# An antibody Fv against a four helix bundle protein

Target, a four helix bundle protein from Candidatus Woesebacteria: MSSSFGGIPRSLERGGCHKITKKFPKDELYGVISQLRRASSSVPANIVEGFYRHSTKELINFLFNARGSTGEVIYFLLLSKDLGYIDQERYIKMREKCELLAMSINALINSLNKK

Starting heavy (HC) and light (LC) chains, each numbered sequentially: VH: QVQLQQPGAELVKPGASVRLSCKASGYTYNIYYIYWVRQRPGQGLQSIGGILFGLGDANFNERFKTKATLTVDKSSSIAYLQLNSLTSEDSAVYYCTRLDFLDPDGRPPYWGQGTLVTVSA VL: DIQMTQTTSSLSASLGDRVTISCRASQDVRHFLNWYQQKPDGTVKLLIYYADELHSGVSSRFSGSGSGTDYSLTIKNLEQEDIATYFCQQAYGFLLTFGGGTKLEIK

The predicted pose of the binder on its target:
């Protein structure tokens, strides 16, 4: 039986953050746009890589990295709102989704530590 | 292309136990939740509980804490619901549903077709 | 547990009508609220997620609204195929929970 290793869910790293940054000023291409896209892509990338590892300790380390990247997304969303690139309503919506994801990552880390 | 496969029916006697399966298919190594939901004839959906597939942690609706056990087999991608001490009140359709941990737009709704459990003497 | 309430268990309407189905949560679910359609054959389909986002392939006759504890599903231009039971479901809490359902009938 063959298995697909290219079946990574792609919508997280390309969803809201990639879409909203298309409307940002072009002079942010290497600033806020780049940082927001990098951070949002790092979240799923770390989770998937941790899942490919063999030890619980390694998985936890990658989950810490994913949680850190989620925090970076929240920060750059706030900065984007403060600079006027997204409005308050969009910022709150995206922040709420990121916060729920962070809560899920935290719950997983805590469960793995108790084992 | 996530699919959840459930057997169509189970016939069991009162007082017995039954173990229902939900096989997830799709080429993914993500961590996800499998939730179990029952629907008695003519009634709404009742949440039984959910299990985080990667870890085996389970949460139960208080009503089902002693009735149900949730387990997973990671190697075969099968989640199990075991129901104990069955009575006629447990006759229902039992659905499994899956939420991917990494869904960026919320909780995508992958549902099995349900297993009809009939408890009769 | 977060309890979900749909006080209207059955609703009758005519073809072409606009109907609204209500759902209330026992606490703020922060827009993590989904709507499902269950056909008479038992098939369950997602309609709306995150309170107001239309799931791929779902008719734009369906829309969702609300915030906090109060949410609604609206069906415009009711069609025969819309005869079903409609459930809300919260995804904020660790344990997913459902409303009791609202059965939509054609009069």
């Amino acid at each position: 039986m063959s298995s697909s290793f290219g079946g990574i869910p792609r919508s997280l790293e390309r969803g809201g953050c990639h879409k909203i940054t298309k409307k940002f000023p072009k002079d942010e291409l290497y600033g806020v746009i780049s940082q927001l896209r990098r951070a949002s892509s790092s979240v799923p990338a770390n989770i998937v890589e941790g899942f490919y590892r063999h030890s619980t300790k390694e998985l936890i380390n990658f989950l810490f990295n994913a949680r850190g990247s989620t925090g970076e997304v929240i920060y750059f969303l706030l900065l984007s709102k403060d600079l006027g690139y997204i409005d308050q309503e969009r910022y709150i919506k995206m922040r709420e989704k990121c916060e729920l994801l962070a809560m899920s990552i935290n719950a997983l880390i805590n469960s793995l530590n108790k084992k | 292309q996530v699919q959840l496969q459930q057997p169509g029916a189970e016939l069991v006697k009162p007082g017995a136990s039954v173990r229902l399966s939900c096989k997830a298919s799709g080429y993914t190594y993500n961590i996800y939740y499998i939730y179990w939901v029952r629907q008695r004839p003519g009634q709404g959906l009742q949440s039984i509980g959910g299990i985080l597939f990667g870890l085996g942690d389970a949460n139960f609706n208080e009503r089902f804490k002693t009735k149900a056990t949730l387990t997973v087999d990671k190697s075969s991608s099968i989640a199990y619901l075991q129901l104990n001490s069955l009575t006629s009140e447990d006759s229902a359709v039992y659905y499994c549903t899956r939420l991917d941990f990494l869904d960026p737009d919320g909780r995508p709704p992958y549902w099995g077709q349900g297993t009809l459990v009939t408890v009769s003497a | 547990d977060i309890q979900m309430t749909q006080t209207t268990s059955s609703l009758s309407a005519s073809l072409g009508d606009r109907v609204t189905i209500s759902c209330r949560a026992s606490q703020d679910v922060r827009h993590f609220l989904n709507w499902y359609q269950q056909k008479p054959d038992g098939t369950v389909k997602l309609l709306i997620y995150y309170a107001d986002e239309l799931h791929s392939g779902v008719s734009s006759r369906f829309s969702g609204s609300g915030s906090g504890t109060d949410y609604s599903l609206t069906i415009k231009n009711l069609e025969q195929e819309d005869i079903a039971t409609y459930f809300c479901q919260q995804a904020y809490g660790f344990l997913l929970t459902f409303g009791g359902g609202t059965k939509l009938e054609i009069k």

All structures and effects on binding here are computed, not measured.

## The HC loops

Round 1 changes HC Y to I at position 33, L to E at 55 and F to T at 101. HC Y33 has no steady contact, HC L55 rests on target L108 and L112, and HC F101 on target I47, S104 and I105. Is predicted binding better or worse?

Much worse, most likely. No reliable pose emerges. Putting polar side chains against largely hydrophobic surfaces is a plausible cause, but no change is tested alone.

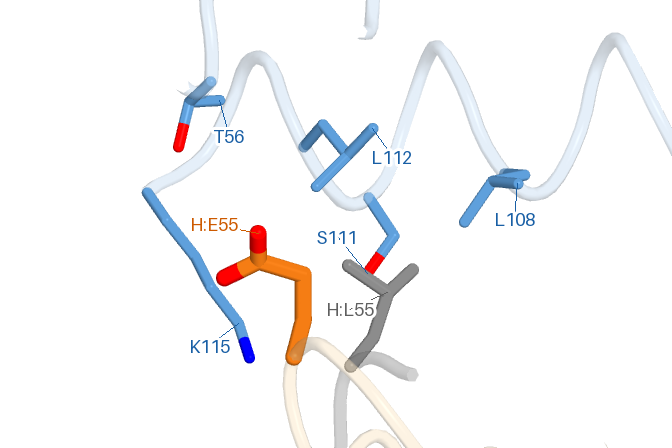
HC L to E at position 55, laid onto the earlier pose near target L108, L112 and K115, with the old side chain gray, the new orange and target residues blue. These views use one predicted model apiece and draw its polar contacts as dashes; the text counts only contacts that most of the models share.

Round 2 changes HC N to I at position 30, G to I at 54 and P to I at 104. Only HC P104 has a steady contact, with target S11. Does modelled binding survive intact?

Yes, and it improves, so this becomes the running best. In a shifted pose, HC I30 and I54 meet target F51, while HC I104 lies against target K97 and L101. Together they probably bury more nonpolar surface.

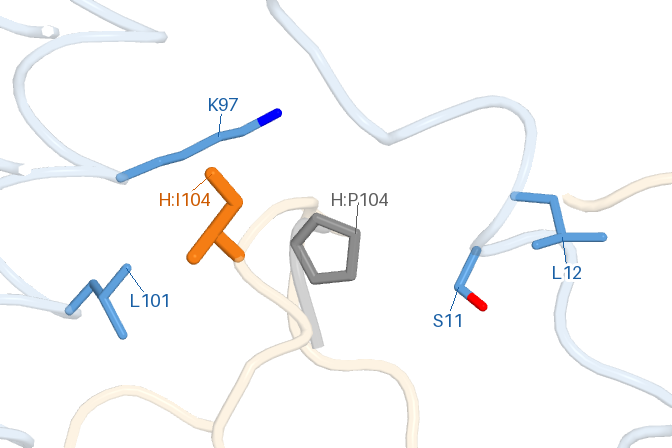
HC P to I at position 104, with target S11, L12, K97 and L101.

Round 3 changes HC L to D at position 55, HC F to H at 101 and LC Y to W at 50. The HC residues cover the same surfaces as in round 1; LC Y50 lies against target K93 and K97 and hydrogen-bonds to the K93 backbone. Does this reduce predicted affinity?

Yes, it seems to decrease. The pose moves, with HC D55 and H101 making backbone hydrogen bonds to target K115 and S104, respectively, and LC W50 touching target L100. These contacts apparently cannot replace the lost packing.

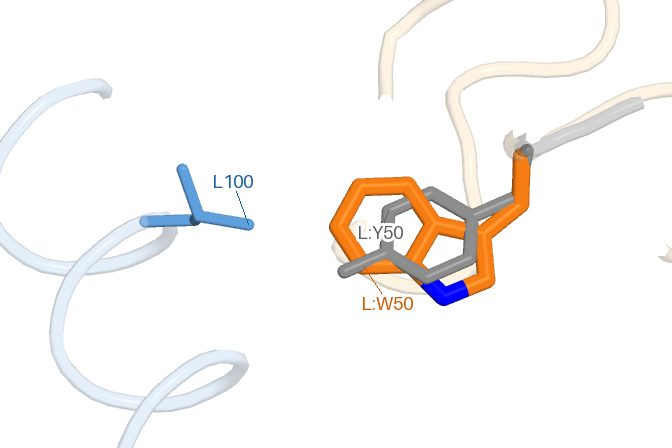
LC Y to W at position 50 beside target L100, with the old binder laid onto the new pose.

Round 4 changes HC L to I at position 52, L to G at 102 and D to R at 105. HC L52 grazes target L108, HC L102 sits against target P44 and I47, and HC D105 forms a salt bridge with target K97. Which way does predicted binding go?

Most likely far down, and the complex cannot be modelled with confidence. Glycine removes a packing side chain and arginine could repel target K97; either may contribute.

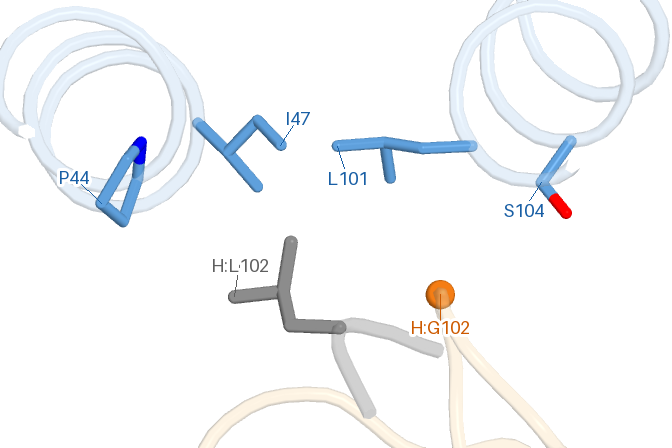
HC L to G at position 102, with target P44, I47, L101 and S104.

Round 5 changes only HC L to I at position 55, where leucine contacts target L108 and L112. Does computed binding hold up?

Yes, about as before, and the running best stays. The pose shifts, but HC I55 keeps both partners, as suits a side chain of similar size and hydrophobicity.

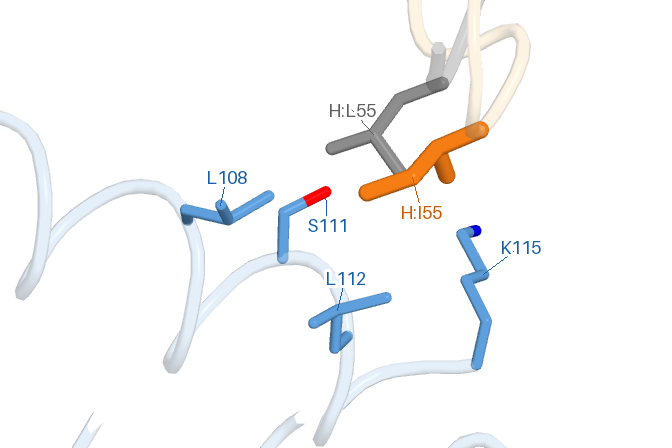
HC L to I at position 55, with target L108, S111, L112 and K115.

Round 6 changes HC Y to N at position 29, D to L at 105 and R to K at 107. HC Y29 has no steady partner, HC D105 pairs with target K97, and HC R107 lies against target L100. Is affinity expected to fall?

Yes, it appears to. In an altered pose, HC N29 reaches target I8, HC L105 touches target K97 without a salt bridge, and HC K107 has no steady contact. The lost charge pair and packing probably outweigh the gain.

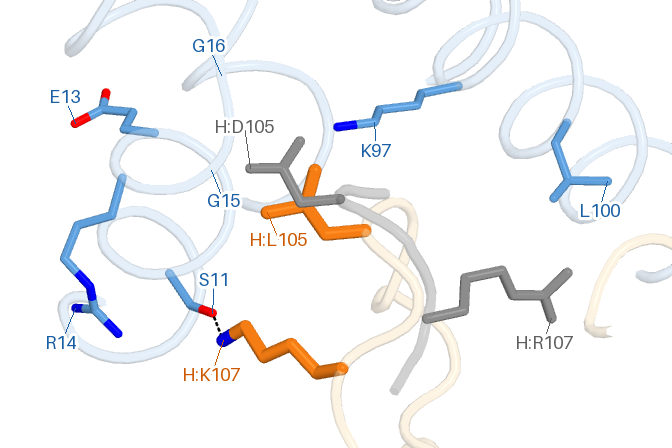
HC D to L at position 105 and R to K at 107, with target residues including R14, K97 and L100.

## The LC loops and the HC rim

Round 7 changes HC Y to E at position 29, HC L to I at 55 and LC G to S at 93. Of the old residues, only HC L55 holds steady contacts, with target L108 and L112. Does modelled binding get worse or better?

Better, most likely, and all three changes enter the running best. The binder repositions: HC I55 now meets target F51, HC E29 brushes target P9, and LC S93 has no steady partner. Since HC I55 alone made little difference, the gain presumably needs at least one of the other changes, though the contacts do not say which.

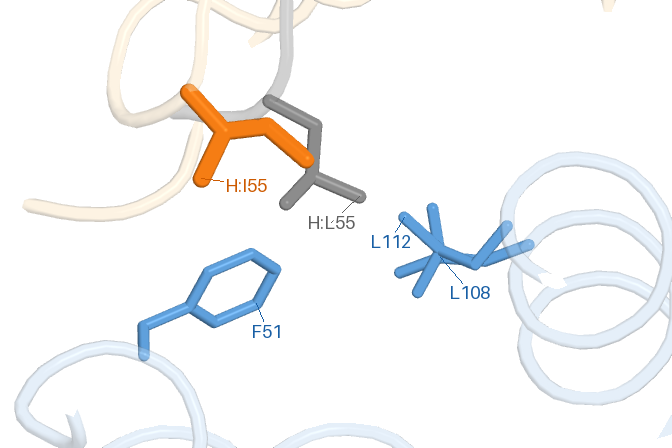
HC L to I at position 55, with target F51, L108 and L112 and the old binder laid onto the new pose.

Round 8 changes HC E to K at position 29, LC Y to E at 50 and LC Y to R at 92. HC E29 skims target P9, LC Y50 contacts target K93 and K97 and hydrogen-bonds to target E96, and LC Y92 rests on target M103. Does predicted binding come through intact?

No, it weakens greatly. LC E50 gains a salt bridge to target K97, but LC R92 only grazes target L100 and HC K29 has no steady contact. As the pose moves, HC I31 leaves target I47 and V48, and HC I55 trades target F51 for L112. The new charge pair seems poor compensation for the lost packing.

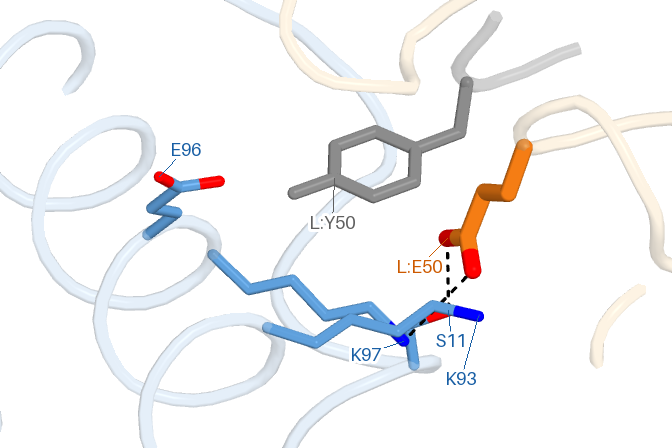
LC Y to E at position 50, with target S11, K93, E96 and K97.

Round 9 changes HC F to L at position 101, HC P to N at 108 and LC H to Q at 55. HC F101 nestles against target I47, S104, I105 and L108, HC P108 brushes target R10, and LC H55 hydrogen-bonds to target S3 and the S4 backbone. Does this lower computed affinity?

Yes, it seems to. In the shifted pose, HC L101 only skims target L101, S104 and L108, and the other new residues lack steady contacts. Leucine may be too small to replace the ring, although the lost hydrogen bonds could also matter.

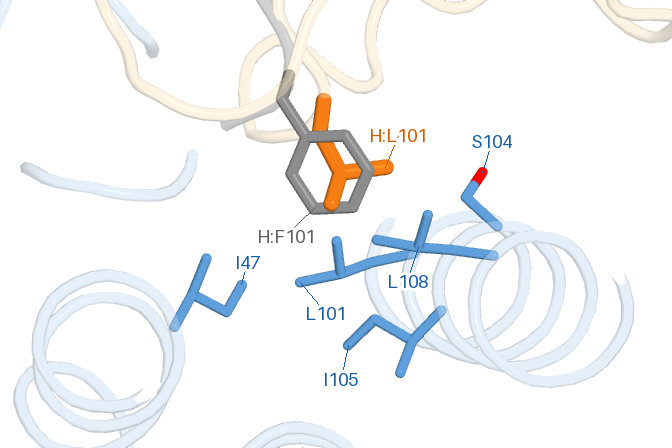
HC F to L at position 101, with target I47, L101, S104, I105 and L108.

Round 10 changes HC R to E at position 107, HC Y to F at 110 and LC R to D at 30. HC R107 contacts target L100 and hydrogen-bonds to target S104, HC Y110 grazes target S2 and S4, and LC R30 forms a salt bridge with target E99. Is binding predicted to be better or worse?

Far worse, most likely, with no trustworthy pose. The charge reversals are the likeliest causes, particularly as LC D30 would face the acidic target E96 and E99.

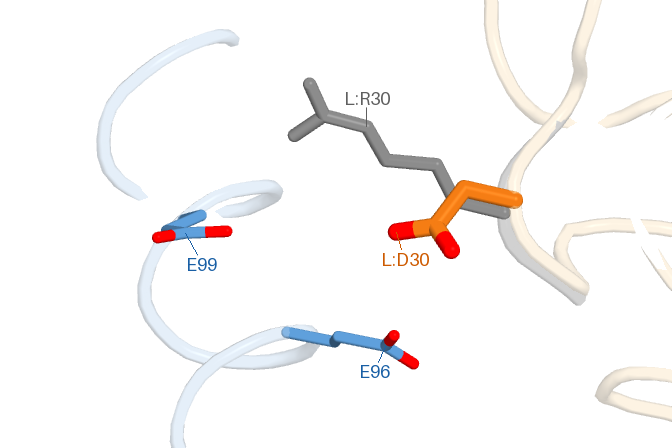
LC R to D at position 30, laid onto the earlier pose beside target E96 and E99.

Round 11 changes HC Y to V at position 110, LC F to V at 32 and LC E to W at 53. HC Y110 lightly touches target S2 and S4, LC F32 covers target K97 and L100, and LC E53 pairs with target K93. Does modelled binding withstand this?

No, it weakens sharply. The pose shifts, HC V110 has no steady contact, LC V32 keeps only target L100, and LC W53 leans on target K93 without a salt bridge. Reduced packing may contribute, as may HC R107 losing its hydrogen bond to target S104.

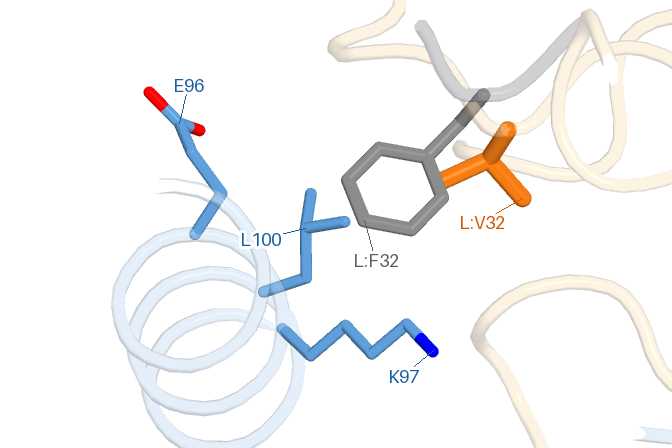
LC F to V at position 32, with target E96, K97 and L100.

## Around target L100

Round 12 changes only LC A to G at position 91, where alanine just brushes target L100. Does this reduce predicted affinity?

No, it seems to increase, and the change joins the running best. LC G91 still only brushes target L100, but LC R30 and H31 gain packing on target E96, and LC F94 on target A107, while LC E53 loses its salt bridge to target K93. Removing the methyl group may let the neighbouring loops settle closer.

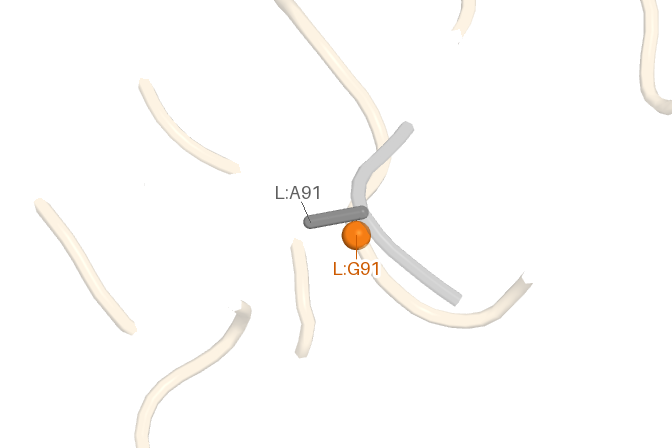
LC A to G at position 91, with no target residue close enough to be drawn.

Round 13 changes only HC L to R at position 99, which has no steady target contact. What happens to computed binding?

It most likely gets worse. HC R99 grazes target L100 and S104, while HC R107 loses its hold on both and HC D105 leaves target R10. The new arginine probably crowds or repels HC R107.

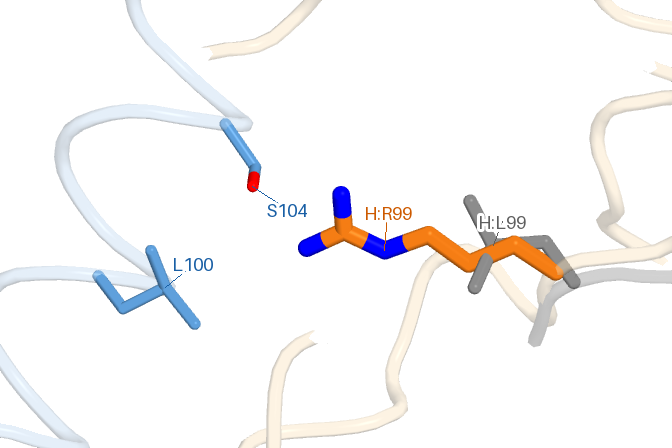
HC L to R at position 99, with target L100 and S104.

Round 14 changes HC I to V at position 104, HC P to G at 108 and LC Y to R at 92. HC I104 contacts target S11, L12 and K97 and shares a backbone hydrogen bond with target R10. HC P108 rests on target R10, and LC Y92 on target M103. Does predicted binding stay intact?

No, it weakens greatly. In a shifted pose, HC V104 meets target K97, L100 and L101, HC G108 has no steady contact, and LC R92 only skims target L100 and M103. HC D103 and D105 also lose their packing on target R10, so release of that target loop is a plausible cause.

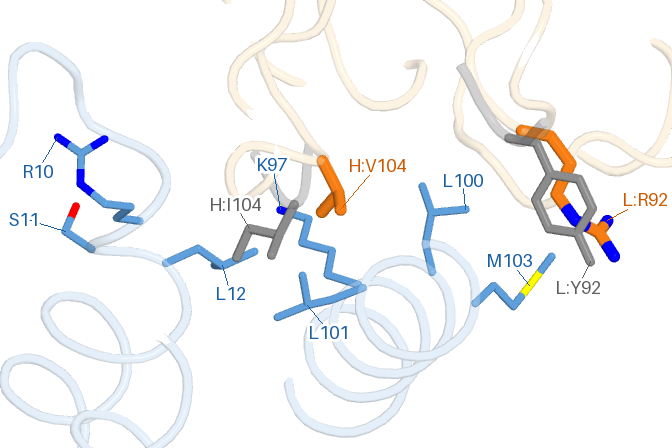
HC I to V at position 104 and LC Y to R at 92, with target residues including R10, L12, L100 and M103.

## What the target asks of a binder

The best design comes from round 12 and carries the changes of rounds 2 and 7 as well. It is predicted to bind far better than the start, with moderate confidence in the modelled interface.

Its sequence: VH: QVQLQQPGAELVKPGASVRLSCKASGYTEIIYYIYWVRQRPGQGLQSIGGILFIIGDANFNERFKTKATLTVDKSSSIAYLQLNSLTSEDSAVYYCTRLDFLDIDGRPPYWGQGTLVTVSA VL: DIQMTQTTSSLSASLGDRVTISCRASQDVRHFLNWYQQKPDGTVKLLIYYADELHSGVSSRFSGSGSGTDYSLTIKNLEQEDIATYFCQQGYSFLLTFGGGTKLEIK

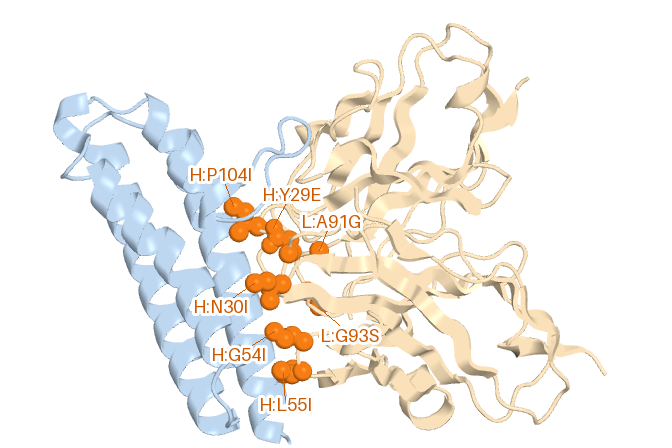
The whole final complex, with the target pale blue, the binder pale orange and side chains that differ from the start as orange spheres.

The predictions favor hydrophobic cover for target P44, I47, V48, F51, I105 and L108, from aliphatic side chains at HC 31, 52, 54, 55 and 102 and phenylalanine at HC 101. They favor isoleucine at HC 104 and proline at HC 108 against target R10 to L12, and aromatic rings at LC 32, 50 and 92 along the helix from target K93 to M103. At LC 91, glycine does better than alanine.

Around this packing, the best model matches charges: HC E29, D57, D103 and D105 pair with target R14, K115, R10 and K97, respectively, and LC R30 with target E99. HC R107 holds target L100 and S104.

The predictions argue against arginine at HC 99. Less firmly, because these changes came in groups, they also argue against acidic residues at HC 55, smaller side chains in place of the contacting rings, and charge reversals at HC 105, HC 107 or LC 30.